# Fitting a nanobody to a phosphopantetheine-binding domain

How does a binder cover an oily surface with charges set into it? That is the problem at this site on a phosphopantetheine-binding protein from Actinomycetes, where valine, leucine and alanine lie beside acidic residues and loop backbone. Every structure and outcome here is predicted, and no binding measurement is involved.

Target: MSAVMDRDEVFDVVTEVIAEILPAVAADQVTGRRTLAELGADSVDRVEIVVGILDRLGLAAPLAPFAAVPDLDALADLLTRLLREGGAS

Starting nanobody: QVQLVESGGGLVQAGGSLRLSCAASGSLSSFYFWGWYRQAPGKQRELVAAILDDGDTGYADSVKGRFTLSRDNAKNTVYLQMNSLKPEDTAVYYCNVYDTKRYWGQGTQVTVSS

Numbering runs sequentially along each chain, without an antibody scheme. Each round makes replacements in the incumbent, the best binder so far. Replaced residues are always the binder's, and the residues they touch are the target's.

## The CDR2 edge

Q: Binder Asp56 hydrogen-bonds to target Ser43. Would tryptophan in its place strengthen the predicted grip?

A: No, it weakens it. Tryptophan rests against Ser43 and Val47, but the hydrogen bond goes and the pose shifts. Binder Tyr32 gains the target's Ala60–Pro62 loop, while binder Phe31 loses Leu63 and Ala64, and binder Phe33 loses Glu48. The bulky ring may displace more than it adds.

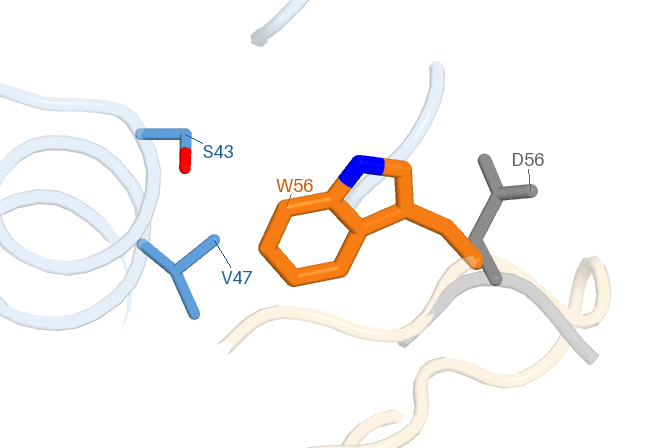
Tryptophan (orange) in place of Asp56 (gray, overlaid on the new pose), with target Ser43 and Val47 (blue). These views use one predicted model apiece and draw its polar contacts as dashes; the discussion ignores those that don't recur across predictions.

## The central helix and its flanks

Q: Phe33 lies against Val47 and Glu48, and Lys101 grazes Ala60. How do tryptophan in place of Phe33 and arginine in place of Lys101 affect the modelled bound state?

A: It is greatly destabilised. No reliable pose emerges, and this round cannot separate the two replacements.

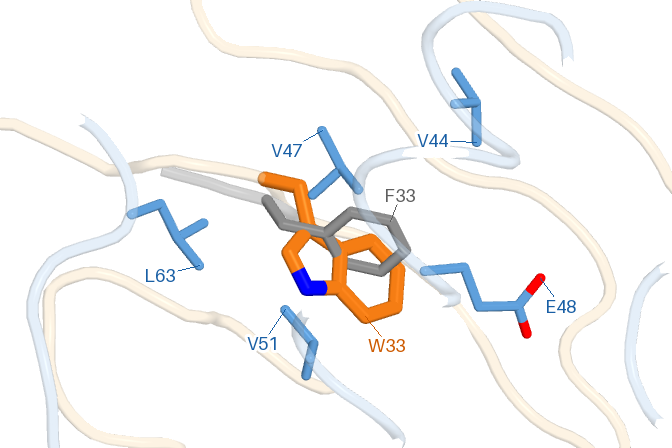
Tryptophan in place of Phe33, overlaid on the earlier pose near target Val47 and Glu48.

Q: With only arginine in place of Lys101, beside Ala60, does the variant retain less predicted affinity than the incumbent?

A: No, it holds more and becomes the incumbent. Arginine also just brushes Ala60, so contacts do not explain the gain. The result implicates tryptophan in the previous loss, perhaps through its size.

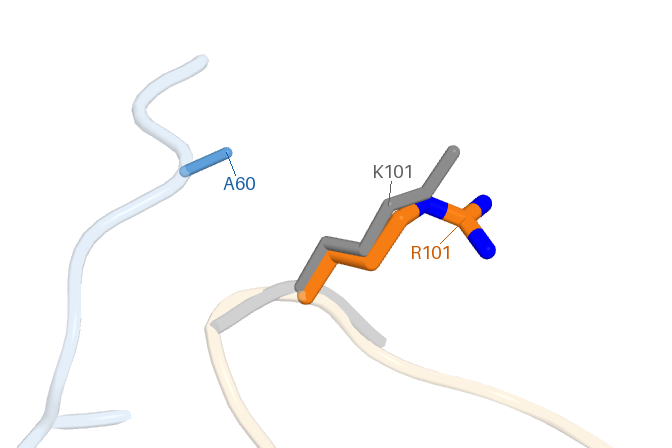
Arginine in place of Lys101, with target Ala60.

Q: Would aspartate in place of Phe33, the ring against Val47 and Glu48, strengthen the predicted grip?

A: No, it weakens it sharply, leaving no trustworthy pose. Aspartate probably covers the valine poorly and repels the glutamate.

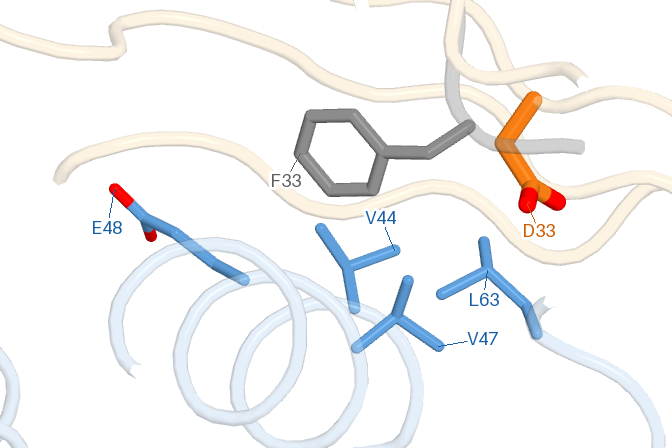
Aspartate in place of Phe33, overlaid on the earlier pose near target Val47 and Glu48.

Q: Gly58 in CDR2 scarcely reaches Val44. What does aspartate in its place do to the modelled bound state?

A: It is strongly destabilised, and the pose is uncertain. There may be little room for a side chain, and target Asp42 and Asp45 could repel this one.

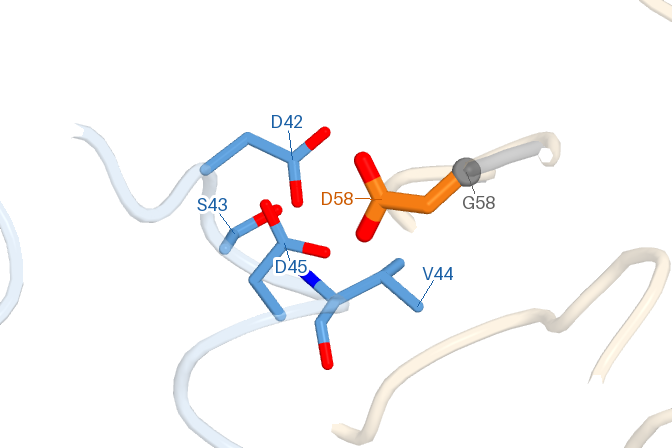
Aspartate in place of Gly58, overlaid on the earlier pose near target Asp42, Val44 and Asp45.

## Aromatic residues of CDR1 and CDR3

Q: Phe33 covers Val47 and Glu48, while Tyr98 meets Val51, Leu54 and Leu63 and hydrogen-bonds to the Ala61 backbone. With leucine in place of Phe33 and valine in place of Tyr98, is less affinity predicted?

A: Yes, far less. Leucine keeps the old partners, but valine reaches only Val51. Binder Thr100 loses its backbone bond to Ala61 and binder Phe31 leaves Ala64, although binder Tyr32 and Tyr37 pick up Leu63 and Glu48, respectively. Valine's short reach is a plausible cause, but leucine may contribute.

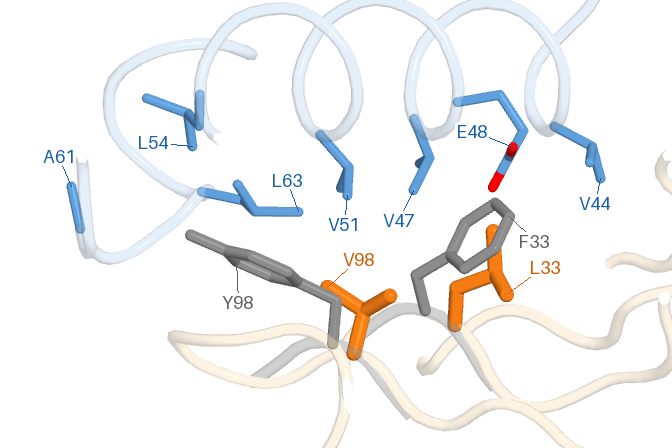
Leucine in place of Phe33 and valine in place of Tyr98, with target Val47, Glu48, Val51 and Leu63.

Q: Phe31 rests on Ala64, and Tyr98 spans Val51, Leu54, Leu63 and the Ala61 backbone. Would valine in place of Phe31 and arginine in place of Tyr98 tighten the computed grip?

A: No, it loosens greatly. Valine finds no lasting contact. Arginine touches Val51, forms a salt bridge with Asp55 and bonds to the Leu59 backbone, while binder Tyr37 gains Glu48. However, binder Leu52 and Asp56 lose Ser43, and binder Thr100 loses its Ala61 bond. The new polar contacts apparently cannot repay these losses.

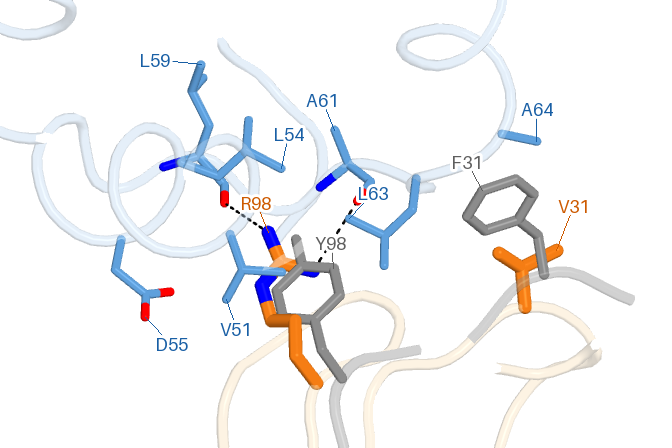
Valine in place of Phe31 and arginine in place of Tyr98, with target Val51, Asp55, Leu59 and Ala64.

## Around target Ser43 and Ala61

Q: Leu52 sits against Ser43, Val44 and Val47, and Thr100 touches Ala61 and bonds with it backbone to backbone. How does the modelled bound state respond to isoleucine in place of Leu52 and serine in place of Thr100?

A: It is stabilised, and both replacements carry forward. Isoleucine keeps the same partners, while serine keeps the backbone bond without the packing. Isoleucine's branching might fit better, but neither change is tested alone.

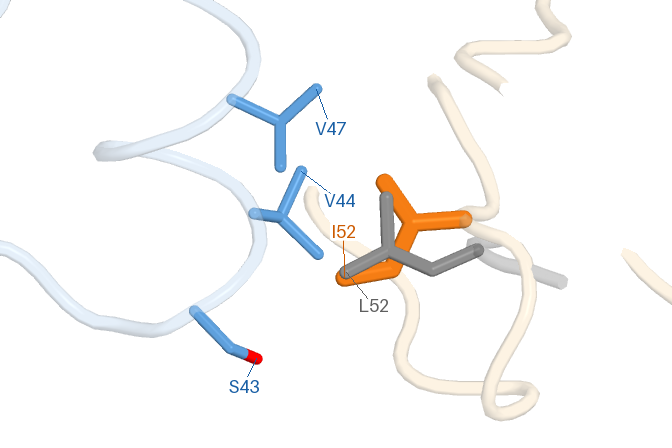
Isoleucine in place of Leu52, with target Ser43, Val44 and Val47.

Q: Asp56 hydrogen-bonds to Ser43. Does glycine in its place leave less predicted affinity?

A: Yes, less remains. Glycine merely skims Val44. Large and tiny replacements both lose ground here, suggesting that the hydrogen bond matters.

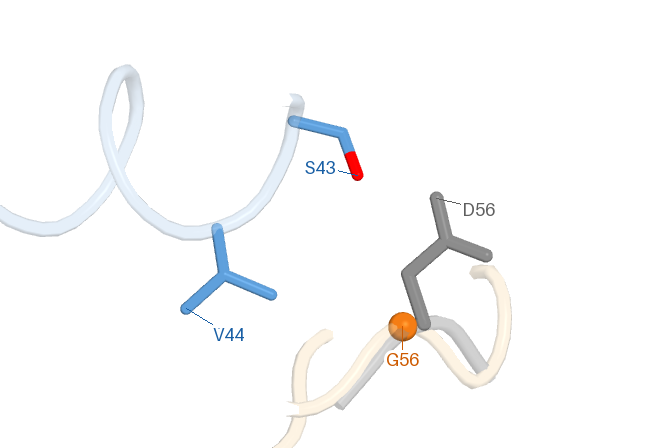
Glycine in place of Asp56, with target Ser43 and Val44.

## The CDR1 rings

Q: Phe33 presses against Val47 and Glu48. Would tyrosine in its place strengthen the predicted grip?

A: No, it weakens it greatly. Tyrosine keeps Val47 and trades packing against Glu48 for a hydrogen bond to it. Taking the hydroxyl and carboxylate away from water may cost more than that bond returns.

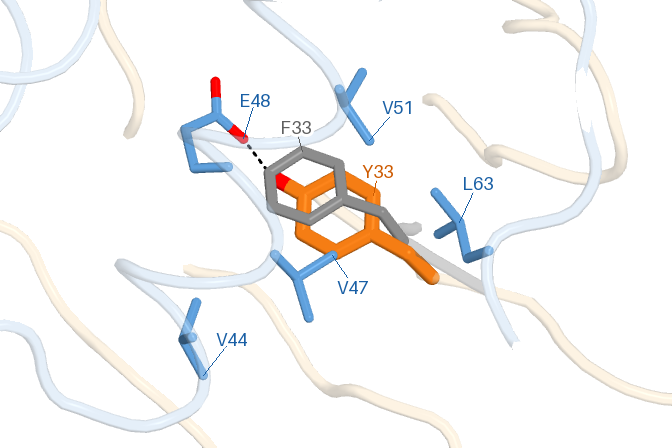
Tyrosine in place of Phe33, with target Val47 and Glu48.

Q: Phe31 touches Leu63 and Ala64. What is the effect of tyrosine in its place on the computed bound state?

A: It is essentially unaltered, so the incumbent stays. Tyrosine keeps Ala64 but not Leu63, suggesting a more forgiving position than 33.

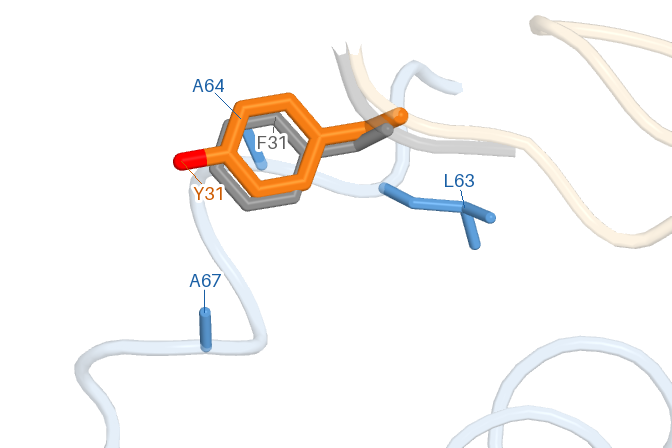
Tyrosine in place of Phe31, with target Leu63, Ala64 and Ala67.

## The rim of the site

Q: Asp56 bonds to Ser43, and Ser100 to the Ala61 backbone. With lysine in place of Asp56 and methionine in place of Ser100, does predicted affinity fall?

A: Yes, it falls. Methionine keeps the backbone bond and adds packing against Ala61 and Pro62, but lysine only brushes Ser43 and Val44. Losing the Ser43 bond would fit the earlier rounds, though methionine's share is unknown.

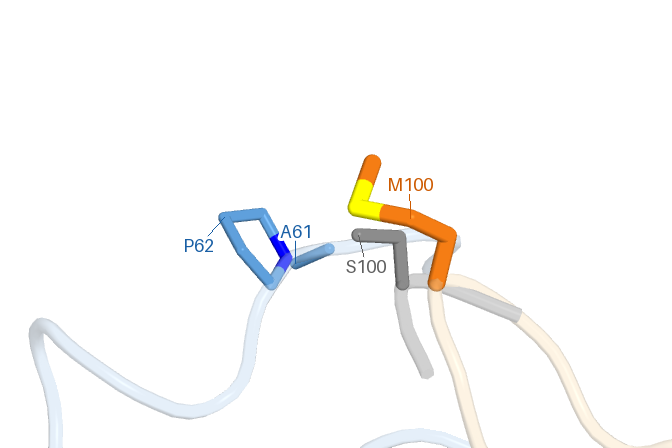
Methionine in place of Ser100, with target Ala61 and Pro62.

Q: Tyr32 grazes Leu63, and Gly58 grazes Val44. Would phenylalanine in place of Tyr32 and tyrosine in place of Gly58 improve the modelled grip?

A: No, it is much weaker. Phenylalanine still hardly meets Leu63, while the new tyrosine lies against Val44. Crowding at 58 would also fit the aspartate result, but the change at 32 cannot be excluded.

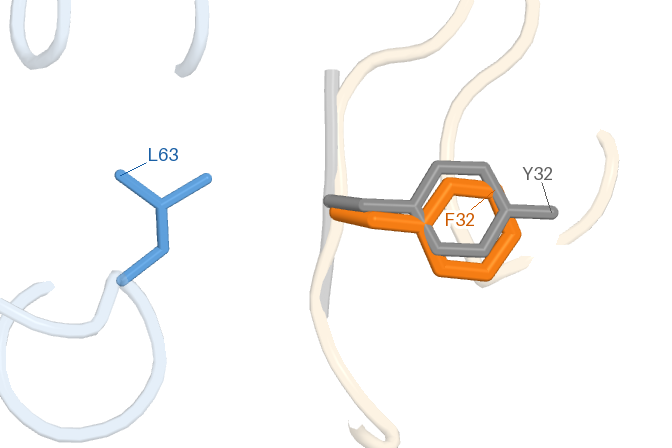
Phenylalanine in place of Tyr32, with target Leu63.

Q: Asp53 in CDR2 has no persistent target contact. How does serine in its place affect the predicted bound state?

A: It is stabilised, and this variant becomes the incumbent. Serine makes no lasting contact either, so the cause is unclear. Shedding negative charge opposite an acidic surface may help.

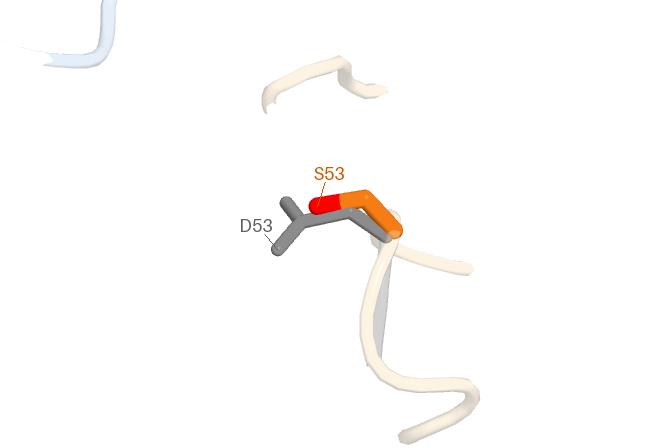
Serine in place of Asp53, with no target residue close enough to draw.

Q: Phe31 meets Leu63 and Ala64, and Ser100 bonds to the Ala61 backbone. With methionine in place of Phe31 and threonine in place of Ser100, is less affinity expected?

A: No, about the same remains, and the incumbent stays. Methionine keeps both partners and adds Ala67, while threonine keeps the bond and leans on Ala61 and Pro62. Extra contact here seems to bring little.

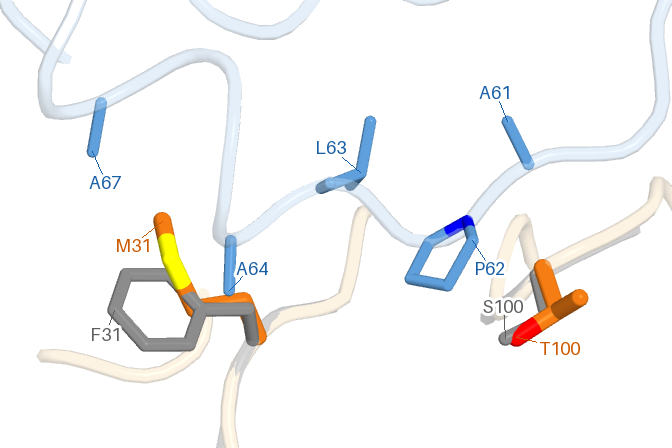
Methionine in place of Phe31 and threonine in place of Ser100, with target Ala61, Pro62, Leu63, Ala64 and Ala67.

## The hydrophobic patches

Q: Tyr98 covers Val51, Leu54 and Leu63 and bonds to the Ala61 backbone. Would aspartate in its place strengthen the predicted grip?

A: No, it weakens it severely, and no dependable pose appears. A short, charged side chain presumably can neither cover this oily patch nor reach the backbone.

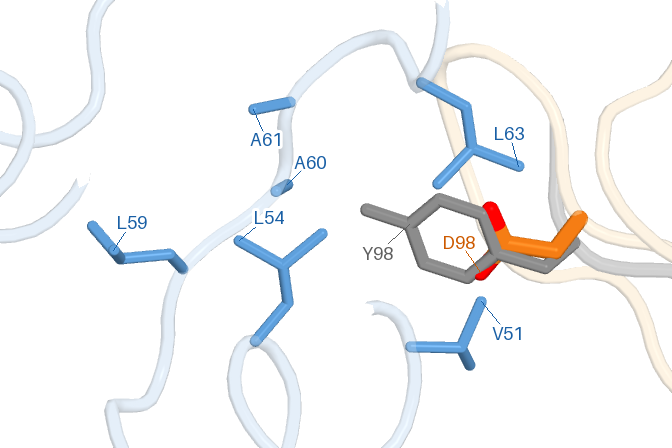
Aspartate in place of Tyr98, overlaid on the earlier pose near target Val51, Leu54, Ala61 and Leu63.

Q: Ile52 nestles against Ser43, Val44 and Val47. How does the modelled bound state fare with phenylalanine in its place?

A: It is heavily destabilised, with no convincing pose. Leucine and isoleucine both fit, so the ring is probably too bulky or rigid.

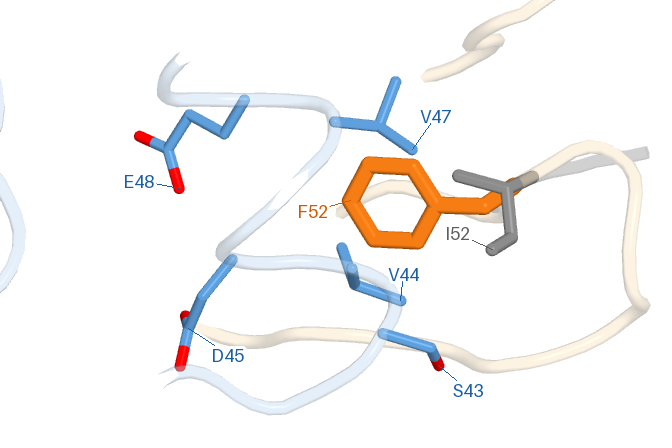
Phenylalanine in place of Ile52, overlaid on the earlier pose near target Ser43, Val44 and Val47.

## What the target asks of a binder

The best design carries Ile52, Ser53, Ser100 and Arg101. It is predicted to bind far better than the start, and its modelled interface is confident.

Final nanobody: QVQLVESGGGLVQAGGSLRLSCAASGSLSSFYFWGWYRQAPGKQRELVAAIISDGDTGYADSVKGRFTLSRDNAKNTVYLQMNSLKPEDTAVYYCNVYDSRRYWGQGTQVTVSS

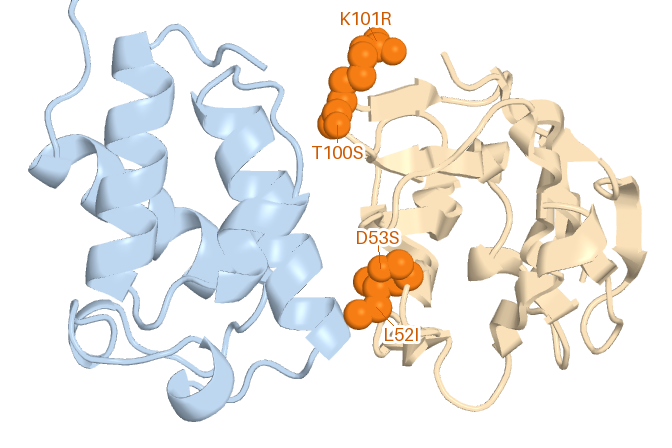
The final complex, with the target pale blue, the binder pale orange and the changed side chains as orange spheres.

The predictions favor closely fitted hydrophobic side chains: binder Phe33 against target Val47 and Glu48, binder Ile52 against target Ser43, Val44 and Val47, and binder Tyr98 across target Val51, Leu54 and Leu63, with a hydrogen bond to the Ala61 backbone.

Around these, they favor keeping binder Asp56 bonded to target Ser43 and the backbone of binder position 100 bonded to target Ala61. Binder Arg102 forms a salt bridge with target Asp55, and framework Leu47 touches target Glu48, though neither is varied. Binder position 31 accepts a sizeable aromatic or hydrophobic side chain, while serine at 53 and arginine at 101 help without clear contacts.

The predictions argue against a larger, hydroxylated or acidic side chain at binder position 33, phenylalanine at 52, short or charged side chains at 98, and either tested replacement for Gly58. They favor preserving the central fit over adding contacts.